Client: This site mixes acidic side chains, histidines and exposed aromatic rings. How can a nanobody satisfy the charges while covering the greasy surfaces? The target is an inorganic diphosphatase from Eubacteriales, possibly just one domain of it.

Target sequence: MKRSVTVIVDRPLGSTHPAHPGLVYPVNYGYVPGVIAADGEEQDAYILGSDEPVRQFTGVLAAVVYRRDDVEEKWVVVPVDADFTEAEIARLIDFQEQYFNSTVHLCGD

Starting nanobody: QVQLQESGGGLVQAGGSLRLSCAASGSTSGIIQMGWYRQAPGKLRELVAAIVGRDGTDYADSVKGRFTISRDNAKNTVYLQMNSLKAEDTAVYYCNAERLRRSGATDYWGQGTQVTVSS

Here is the predicted structure of the unmutated complex.
Amino acid sequence: MKRSVTVIVDRPLGSTHPAHPGLVYPVNYGYVPGVIAADGEEQDAYILGSDEPVRQFTGVLAAVVYRRDDVEEKWVVVPVDADFTEAEIARLIDFQEQYFNSTVHLCGD
Amino acid sequence: QVQLQESGGGLVQAGGSLRLSCAASGSTSGIIQMGWYRQAPGKLRELVAAIVGRDGTDYADSVKGRFTISRDNAKNTVYLQMNSLKAEDTAVYYCNAERLRRSGATDYWGQGTQVTVSS
Repeated sequence: MKRSVTVIVDRPLGSTHPAHPGLVYPVNYGYVPGVIAADGEEQDAYILGSDEPVRQFTGVLAAVVYRRDDVEEKWVVVPVDADFTEAEIARLIDFQEQYFNSTVHLCGD
Repeated sequence: QVQLQESGGGLVQAGGSLRLSCAASGSTSGIIQMGWYRQAPGKLRELVAAIVGRDGTDYADSVKGRFTISRDNAKNTVYLQMNSLKAEDTAVYYCNAERLRRSGATDYWGQGTQVTVSS
């Protein structure tokens, strides 16, 4: 059973990064309240499998993105029963991860 | 931290060419933009050319068609090919890199390299 996760979306699908307007978010992106990442901030998460901008999303933790040279991890949250491969996830998050040395690791059941 | 090292500046006659290089070292993960600014005595530092994101480029109007920015990702190096140089191109040229942060960006600057165009 994969972990249930609620993400608060502060970068809705279609929005742009505050400092780089050319960086468009083709997926919803946000943070997980109450989960503190290694950098002391709330855990960032991509939402895949949602095709509309939302303010909040509840799904399951499907993968973790590890960034080399950074203590940050990013979570990947998807709808219950959605199946994504590592390759599909990597492609969908490349819009932002292309600037980092990162790897995608699927979460098991 | 990111460290930037410029090279390739010098004295050149009007109509000539120079190629500037900027090598980035240190913690280069997250760099979203690299480019060149210049500053002539008594003037503000101005953008010359930048590579933004994967393939975007931005040029000052005064250099379009004469200058070309390019990148070698394997070497973490950007280049500025400067052709048809004019006296007005005389300035200190600074390499800049911006690291992407969640809500902002961090700028890094090189120490600068002098370009002097004589008539």

Consultant: Every structure and outcome here is a prediction, since none of these binders has been made or tested. Numbering runs sequentially along each chain, without an antibody scheme.

At the start, the binder's CDR3 places R102 in salt bridges with target D10 and D44, while its L100 lies against target H17, H20, L23 and F100. In CDR1, binder G30 and I32 meet target Y99. In CDR2, binder R54 pairs with target D94. This design is the first incumbent, the best so far, on which each trial builds.

Client: What comes of I to V at position 32 and A to V at position 105?

Consultant: Computed binding is essentially unchanged, so the incumbent stays. The shorter V32 still rests on target H20 and Y99, and position 105 remains at the fringe, grazing target A19.

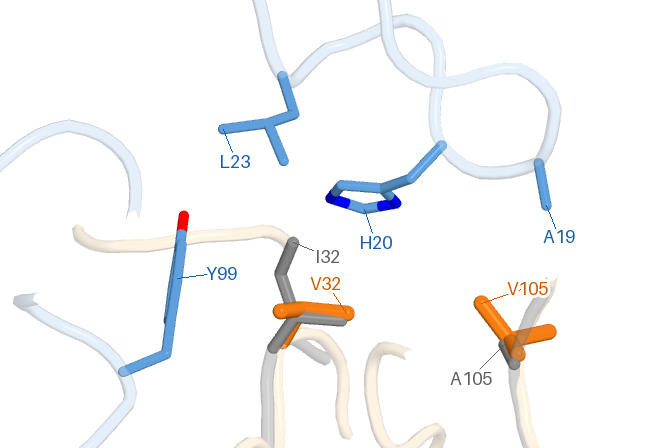
I to V at position 32 and A to V at position 105 near target A19, H20 and Y99, with old side chains gray, new ones orange and target residues blue. Here and below, any dashes link polar atoms that lie close in one sampled model; only those that persist from model to model count as bonds in the text.

Client: And G to M at position 53 with S to L at position 103?

Consultant: The modelled interaction gets much weaker, with no reliable placement of the binder. Leucine cannot make serine's hydrogen bond to target R11, and methionine may crowd target Y99. Either could contribute.

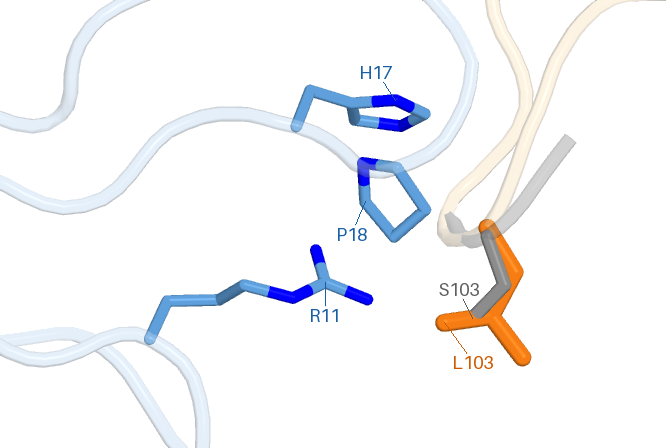
S to L at position 103, overlaid on the incumbent's pose near target R11, H17 and P18.

Client: Take S to E at position 29, G to R at 30, L to F at 100 and R to H at 101.

Consultant: Computed binding drops sharply, and the docking becomes uncertain. Binder S29 sits against target D69, so a glutamate there could be repelled, though four simultaneous substitutions obscure the cause.

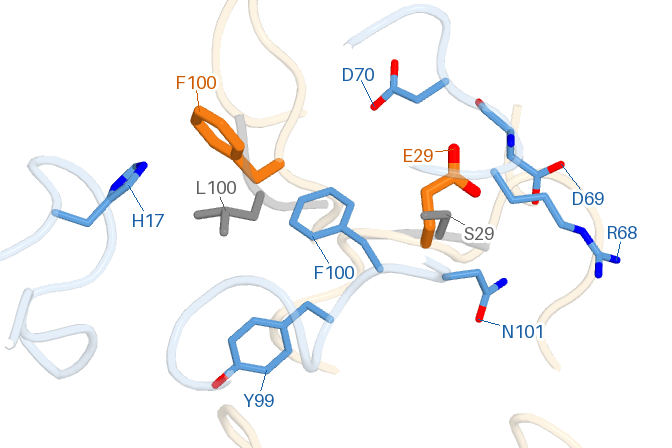
L to F at position 100 and S to E at position 29, overlaid near target H17, D69 and F100.

Client: What about L to F at position 100 with S to R at position 103?

Consultant: That variant is predicted to bind more weakly, and its orientation is doubtful. A rigid ring may not fit leucine's place among the target's histidines, and arginine would put positive charge beside target R11.

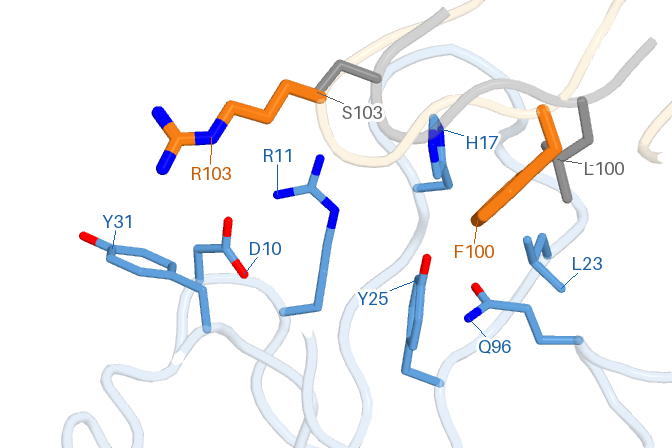
L to F at position 100 and S to R at position 103, with target R11, H17 and L23.

Client: Suppose we make S to Y at position 29, Q to L at 33, R to W at 102 and S to L at 103.

Consultant: Predicted binding falls a long way, leaving no dependable complex. Tryptophan cannot replace the salt bridges from binder R102 to target D10 and D44, a plausible but unisolated cause.

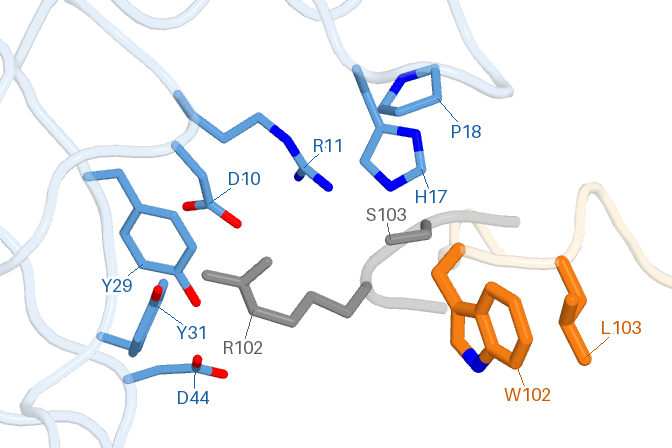
R to W at position 102 and S to L at position 103, overlaid near target D10, R11 and D44.

Client: How does S to W at position 29 fare with G to S at position 104?

Consultant: The modelled interaction gets stronger, and both substitutions enter the incumbent. Where serine lies against target D69 alone, W29 covers target D69, D70 and F100 and hydrogen-bonds to the D69 backbone. An indole offers both a broad face and an NH donor, which suits this mixed patch. Binder S104 only brushes target H17 and A19, as glycine does, while binder A105 settles against target H20. The contacts point toward tryptophan, without separating the two effects.

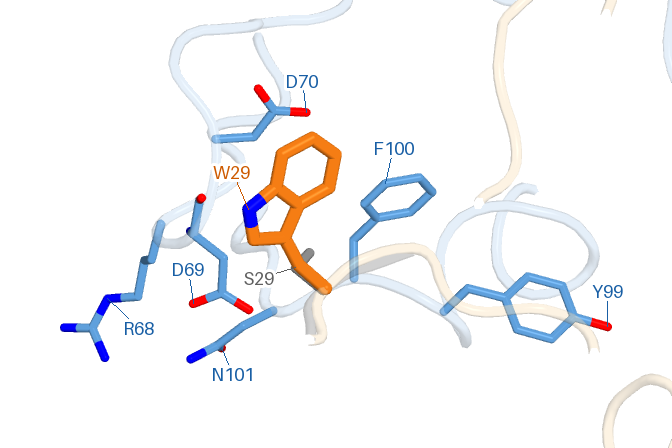
S to W at position 29, beside target D69, D70 and F100.

Client: What follows from R to Y at position 101 and A to Y at position 105?

Consultant: Computed binding goes down steeply, with no trustworthy arrangement. Binder R101 holds target H17 through a backbone hydrogen bond, which tyrosine could also make, so the contacts offer little explanation. Two bulky rings might distort CDR3.

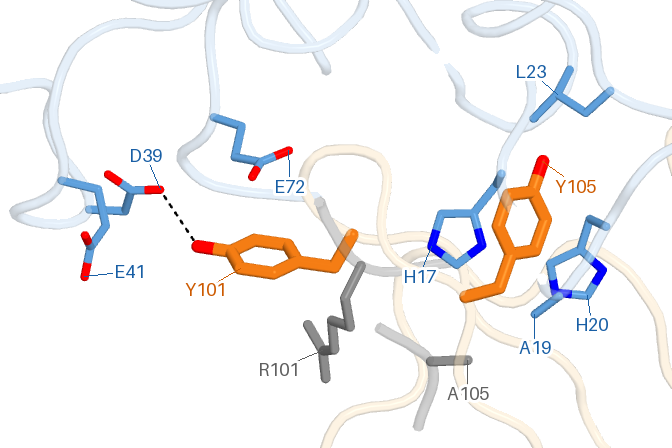
A to Y at position 105 and R to Y at position 101, near target H17, A19 and H20.

Client: Consider W to S at position 29, E to L at 98, R to K at 101 and S to G at 103.

Consultant: This is predicted to bind far more weakly, and the model cannot settle on a position. It removes the indole covering target D69, D70 and F100 and the hydroxyl that bonds to target R11, while altering the binder's contact with target H20.

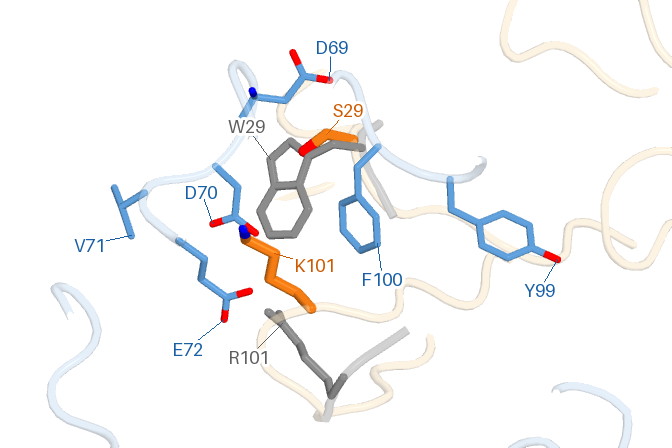
W to S at position 29 and R to K at position 101, overlaid near target D69, D70 and E72.

Client: What happens with V to H at position 52, R to Y at 54, S to W at 103 and A to V at 105?

Consultant: Computed binding goes up greatly, and all four are carried forward. Binder R54 reaches target D94 and Q98; Y54 instead lies over target H20, G22 and L23, hydrogen-bonds to H20 and makes a backbone hydrogen bond with target Y99. W103 trades serine's hydrogen bond to target R11 for packing against target D10, R11 and P18. Aromatic faces suit proline and the flat end of arginine, so broader coverage may outweigh the lost polar contacts.

Binder H52 and V105 make only glancing contact. Elsewhere, binder Q33 now rests on target H20, binder E98 hydrogen-bonds to it, and binder R102 packs against target Y29, while binder L100 leaves target F100. No single substitution can claim the gain.

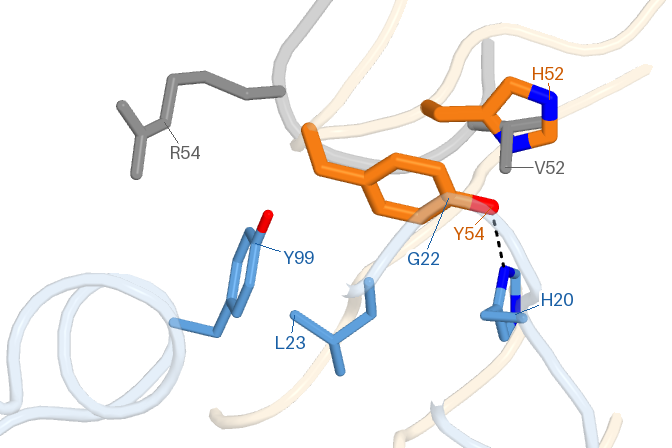
R to Y at position 54 and V to H at position 52 near target H20, L23 and Y99, with the old binder overlaid on the new pose.

Client: And Y to R at position 54 with W to Y at position 103?

Consultant: The modelled interaction gets weaker, so the incumbent stands. R54 regains its salt bridge with target D94 but abandons target H20, G22 and L23. The smaller Y103 only skims target D10, R11 and P18. The restored charge pair apparently cannot repay the combined loss of packing.

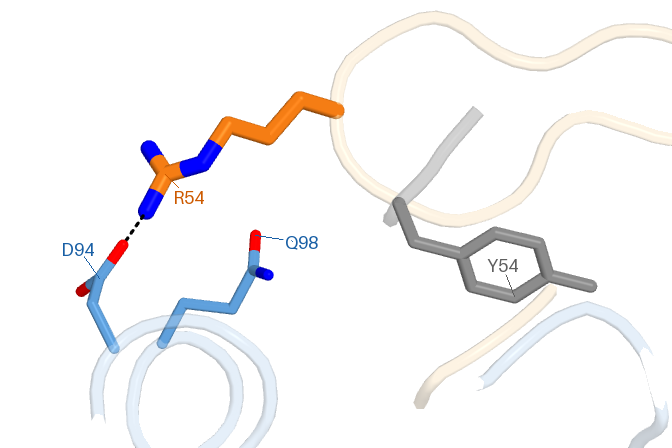
Y to R at position 54 near target D94 and Q98, with the old binder overlaid on the new pose.

Client: How about Y to W at position 54 and R to S at position 102?

Consultant: Predicted binding declines heavily, without a credible docking. Serine is too short and lacks the charge to bridge target D10 and D44. Tryptophan, though aromatic, lacks tyrosine's hydroxyl and may sit differently against target H20.

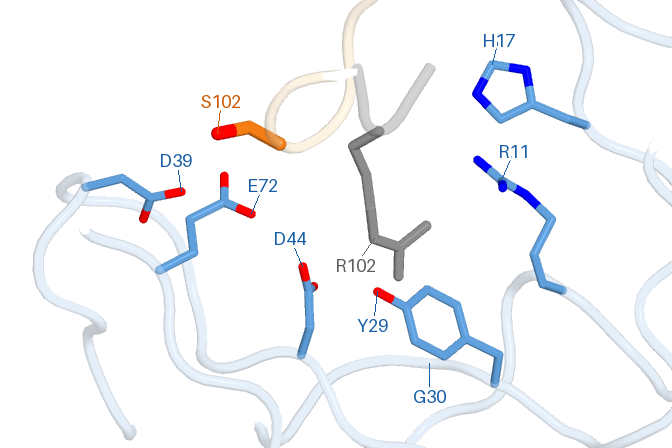
R to S at position 102, overlaid near target R11, Y29 and D44.

Client: Take R to M at position 101, W to Q at 103, S to I at 104 and V to N at 105.

Consultant: Computed binding is much lower, though the binder still docks. M101 keeps the backbone bond to target H17, and positions 104 and 105 stay peripheral. Q103 hydrogen-bonds to target R11 but gives up the packing on target D10, R11 and P18, the most visible loss.

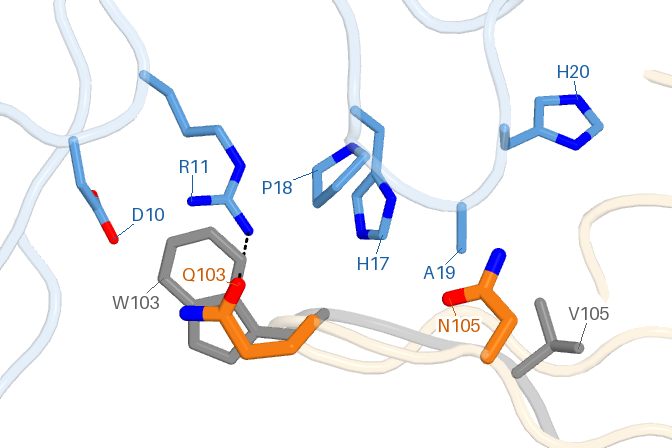
W to Q at position 103 and V to N at position 105, with target R11, P18 and A19.

Client: What of G to Y at position 53, Y to I at 54, R to K at 102 and S to M at 104?

Consultant: The modelled interaction weakens greatly, and placement is uncertain. Lysine preserves charge but not arginine's forked set of hydrogen-bond donors, which may matter between target D10 and D44. The ring against target H20 also disappears.

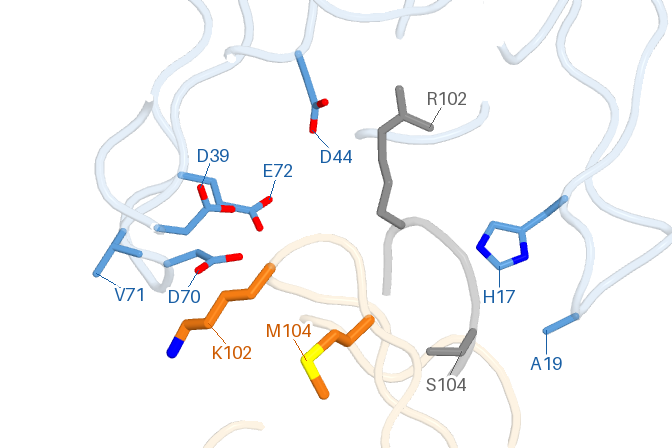
R to K at position 102 and S to M at position 104, overlaid near target H17, A19 and D44.

Client: Suppose I to S at position 32, L to N at 100, R to T at 101 and V to T at 105.

Consultant: That design is predicted to bind much more weakly, with no convincing complex. Binder I32 covers target H20, L23 and Y99, and binder L100 covers target H17 and L23. Small polar replacements probably leave those surfaces poorly buried.

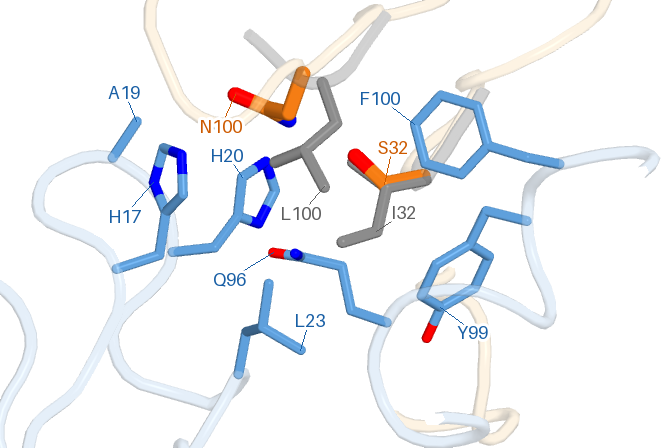
L to N at position 100 and I to S at position 32, overlaid near target H17, L23 and Y99.

Client: And W to S at position 29, Q to L at 33, Y to R at 54 and R to H at 101?

Consultant: Computed binding goes far down, although a docked arrangement survives. Binder S29 retains only target D69, L33 loses target H20, and R54 swings back to target D94. H101 keeps the backbone bond to target H17, so shrinking coverage elsewhere is the likelier explanation.

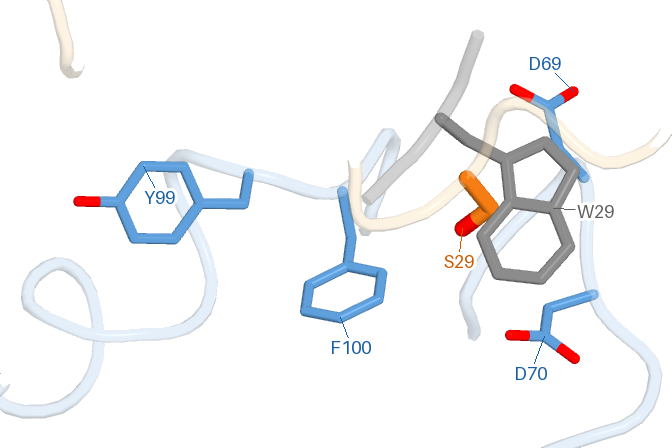
W to S at position 29, beside target D69, D70 and F100.

Client: What results from W to R at position 29, H to Y at 52, Y to Q at 54 and R to I at 102?

Consultant: The predicted interaction is far weaker, and its geometry is unresolved. Arginine might seem suited to target D69 and D70, but this variant removes two well-packed rings and the charge facing target D10 and D44.

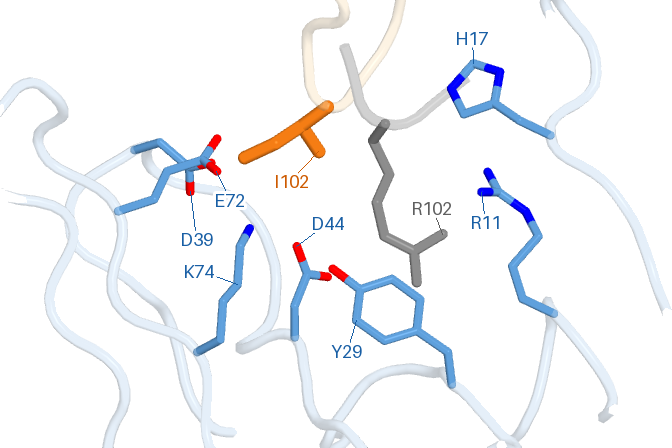
R to I at position 102, overlaid near target R11, Y29 and D44.

Client: How does G to S at position 30 do with Y to W at position 54?

Consultant: Computed binding falls markedly, with no firm placement. Binder G30 bonds backbone to backbone with target Y99, an approach that may leave no room for a side chain. Tryptophan may also be too large beside target H20 and L23.

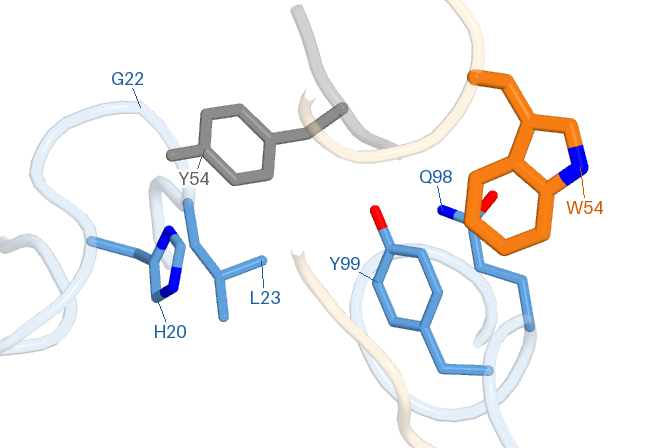
Y to W at position 54, overlaid near target H20, L23 and Y99.

Client: Consider G to R at position 30, I to V at 32, G to L at 53 and R to H at 101.

Consultant: The modelled interaction gets much weaker, and no orientation is reliable. Valine at 32 is tolerated in the first trial, so suspicion falls more on adding bulk to the two glycines near target Y99.

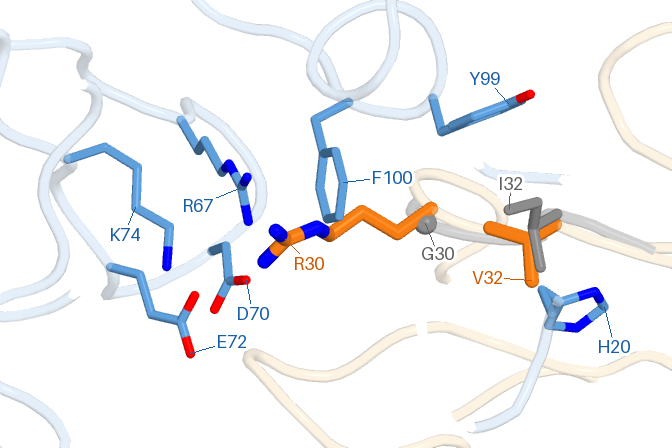
G to R at position 30 and I to V at position 32, overlaid near target H20, Y99 and F100.

Client: What about Y to R at position 54 with S to V at position 104?

Consultant: It is predicted to bind far more weakly, without a secure docking. The ring on target H20, G22 and L23 is gone. Binder S104 scarcely meets the target, so any cost of valine may come through loop shape.

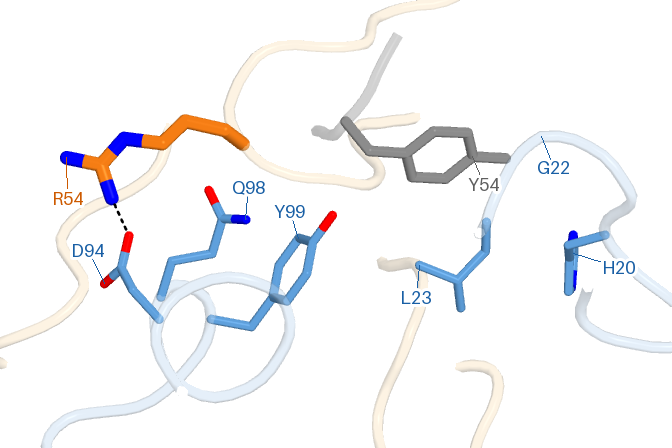
Y to R at position 54, with target H20, L23 and D94.

Client: Which design comes out best overall?

Consultant: The incumbent from the ninth trial, which adds W29, H52, Y54, W103, S104 and V105 to the starting nanobody. It is predicted to bind far more tightly than the start, with moderate confidence in the interface.

Its sequence: QVQLQESGGGLVQAGGSLRLSCAASGSTWGIIQMGWYRQAPGKLRELVAAIHGYDGTDYADSVKGRFTISRDNAKNTVYLQMNSLKAEDTAVYYCNAERLRRWSVTDYWGQGTQVTVSS

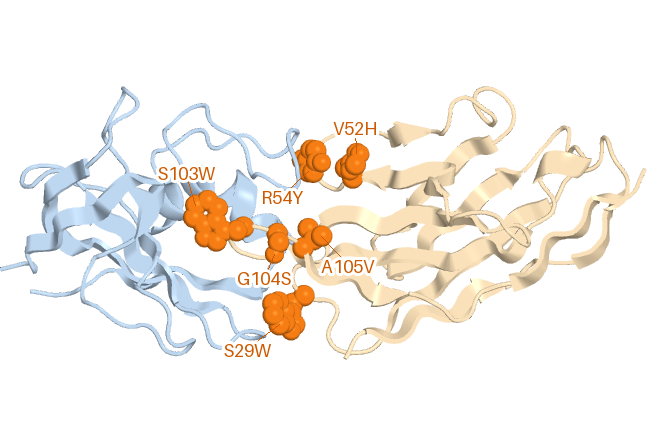
The whole final complex, with the target pale blue, the binder pale orange and side chains differing from the start as orange spheres.

Client: So what does this target want from a binder?

Consultant: The predictions favor a charged anchor supported by well-fitted rings. Binder R102 bridges target D10 and D44, despite nearby target R11. Binder W29 covers target D69, D70 and F100; binder Y54 covers target H20, G22 and L23; and binder W103 covers target D10, R11 and P18.

Between them, the models favor aliphatic side chains at binder positions 32 and 100, against target L23, and polar Q33 and E98 beside target H20. Binder positions 30 and 101 supply backbone hydrogen bonds to target Y99 and H17.

They disfavor bulk at binder glycines 30 and 53, replacing R102, polar substitutes at 32 and 100, and trading Y54 for a salt bridge. Since every trial combines substitutions, each preference remains an inference.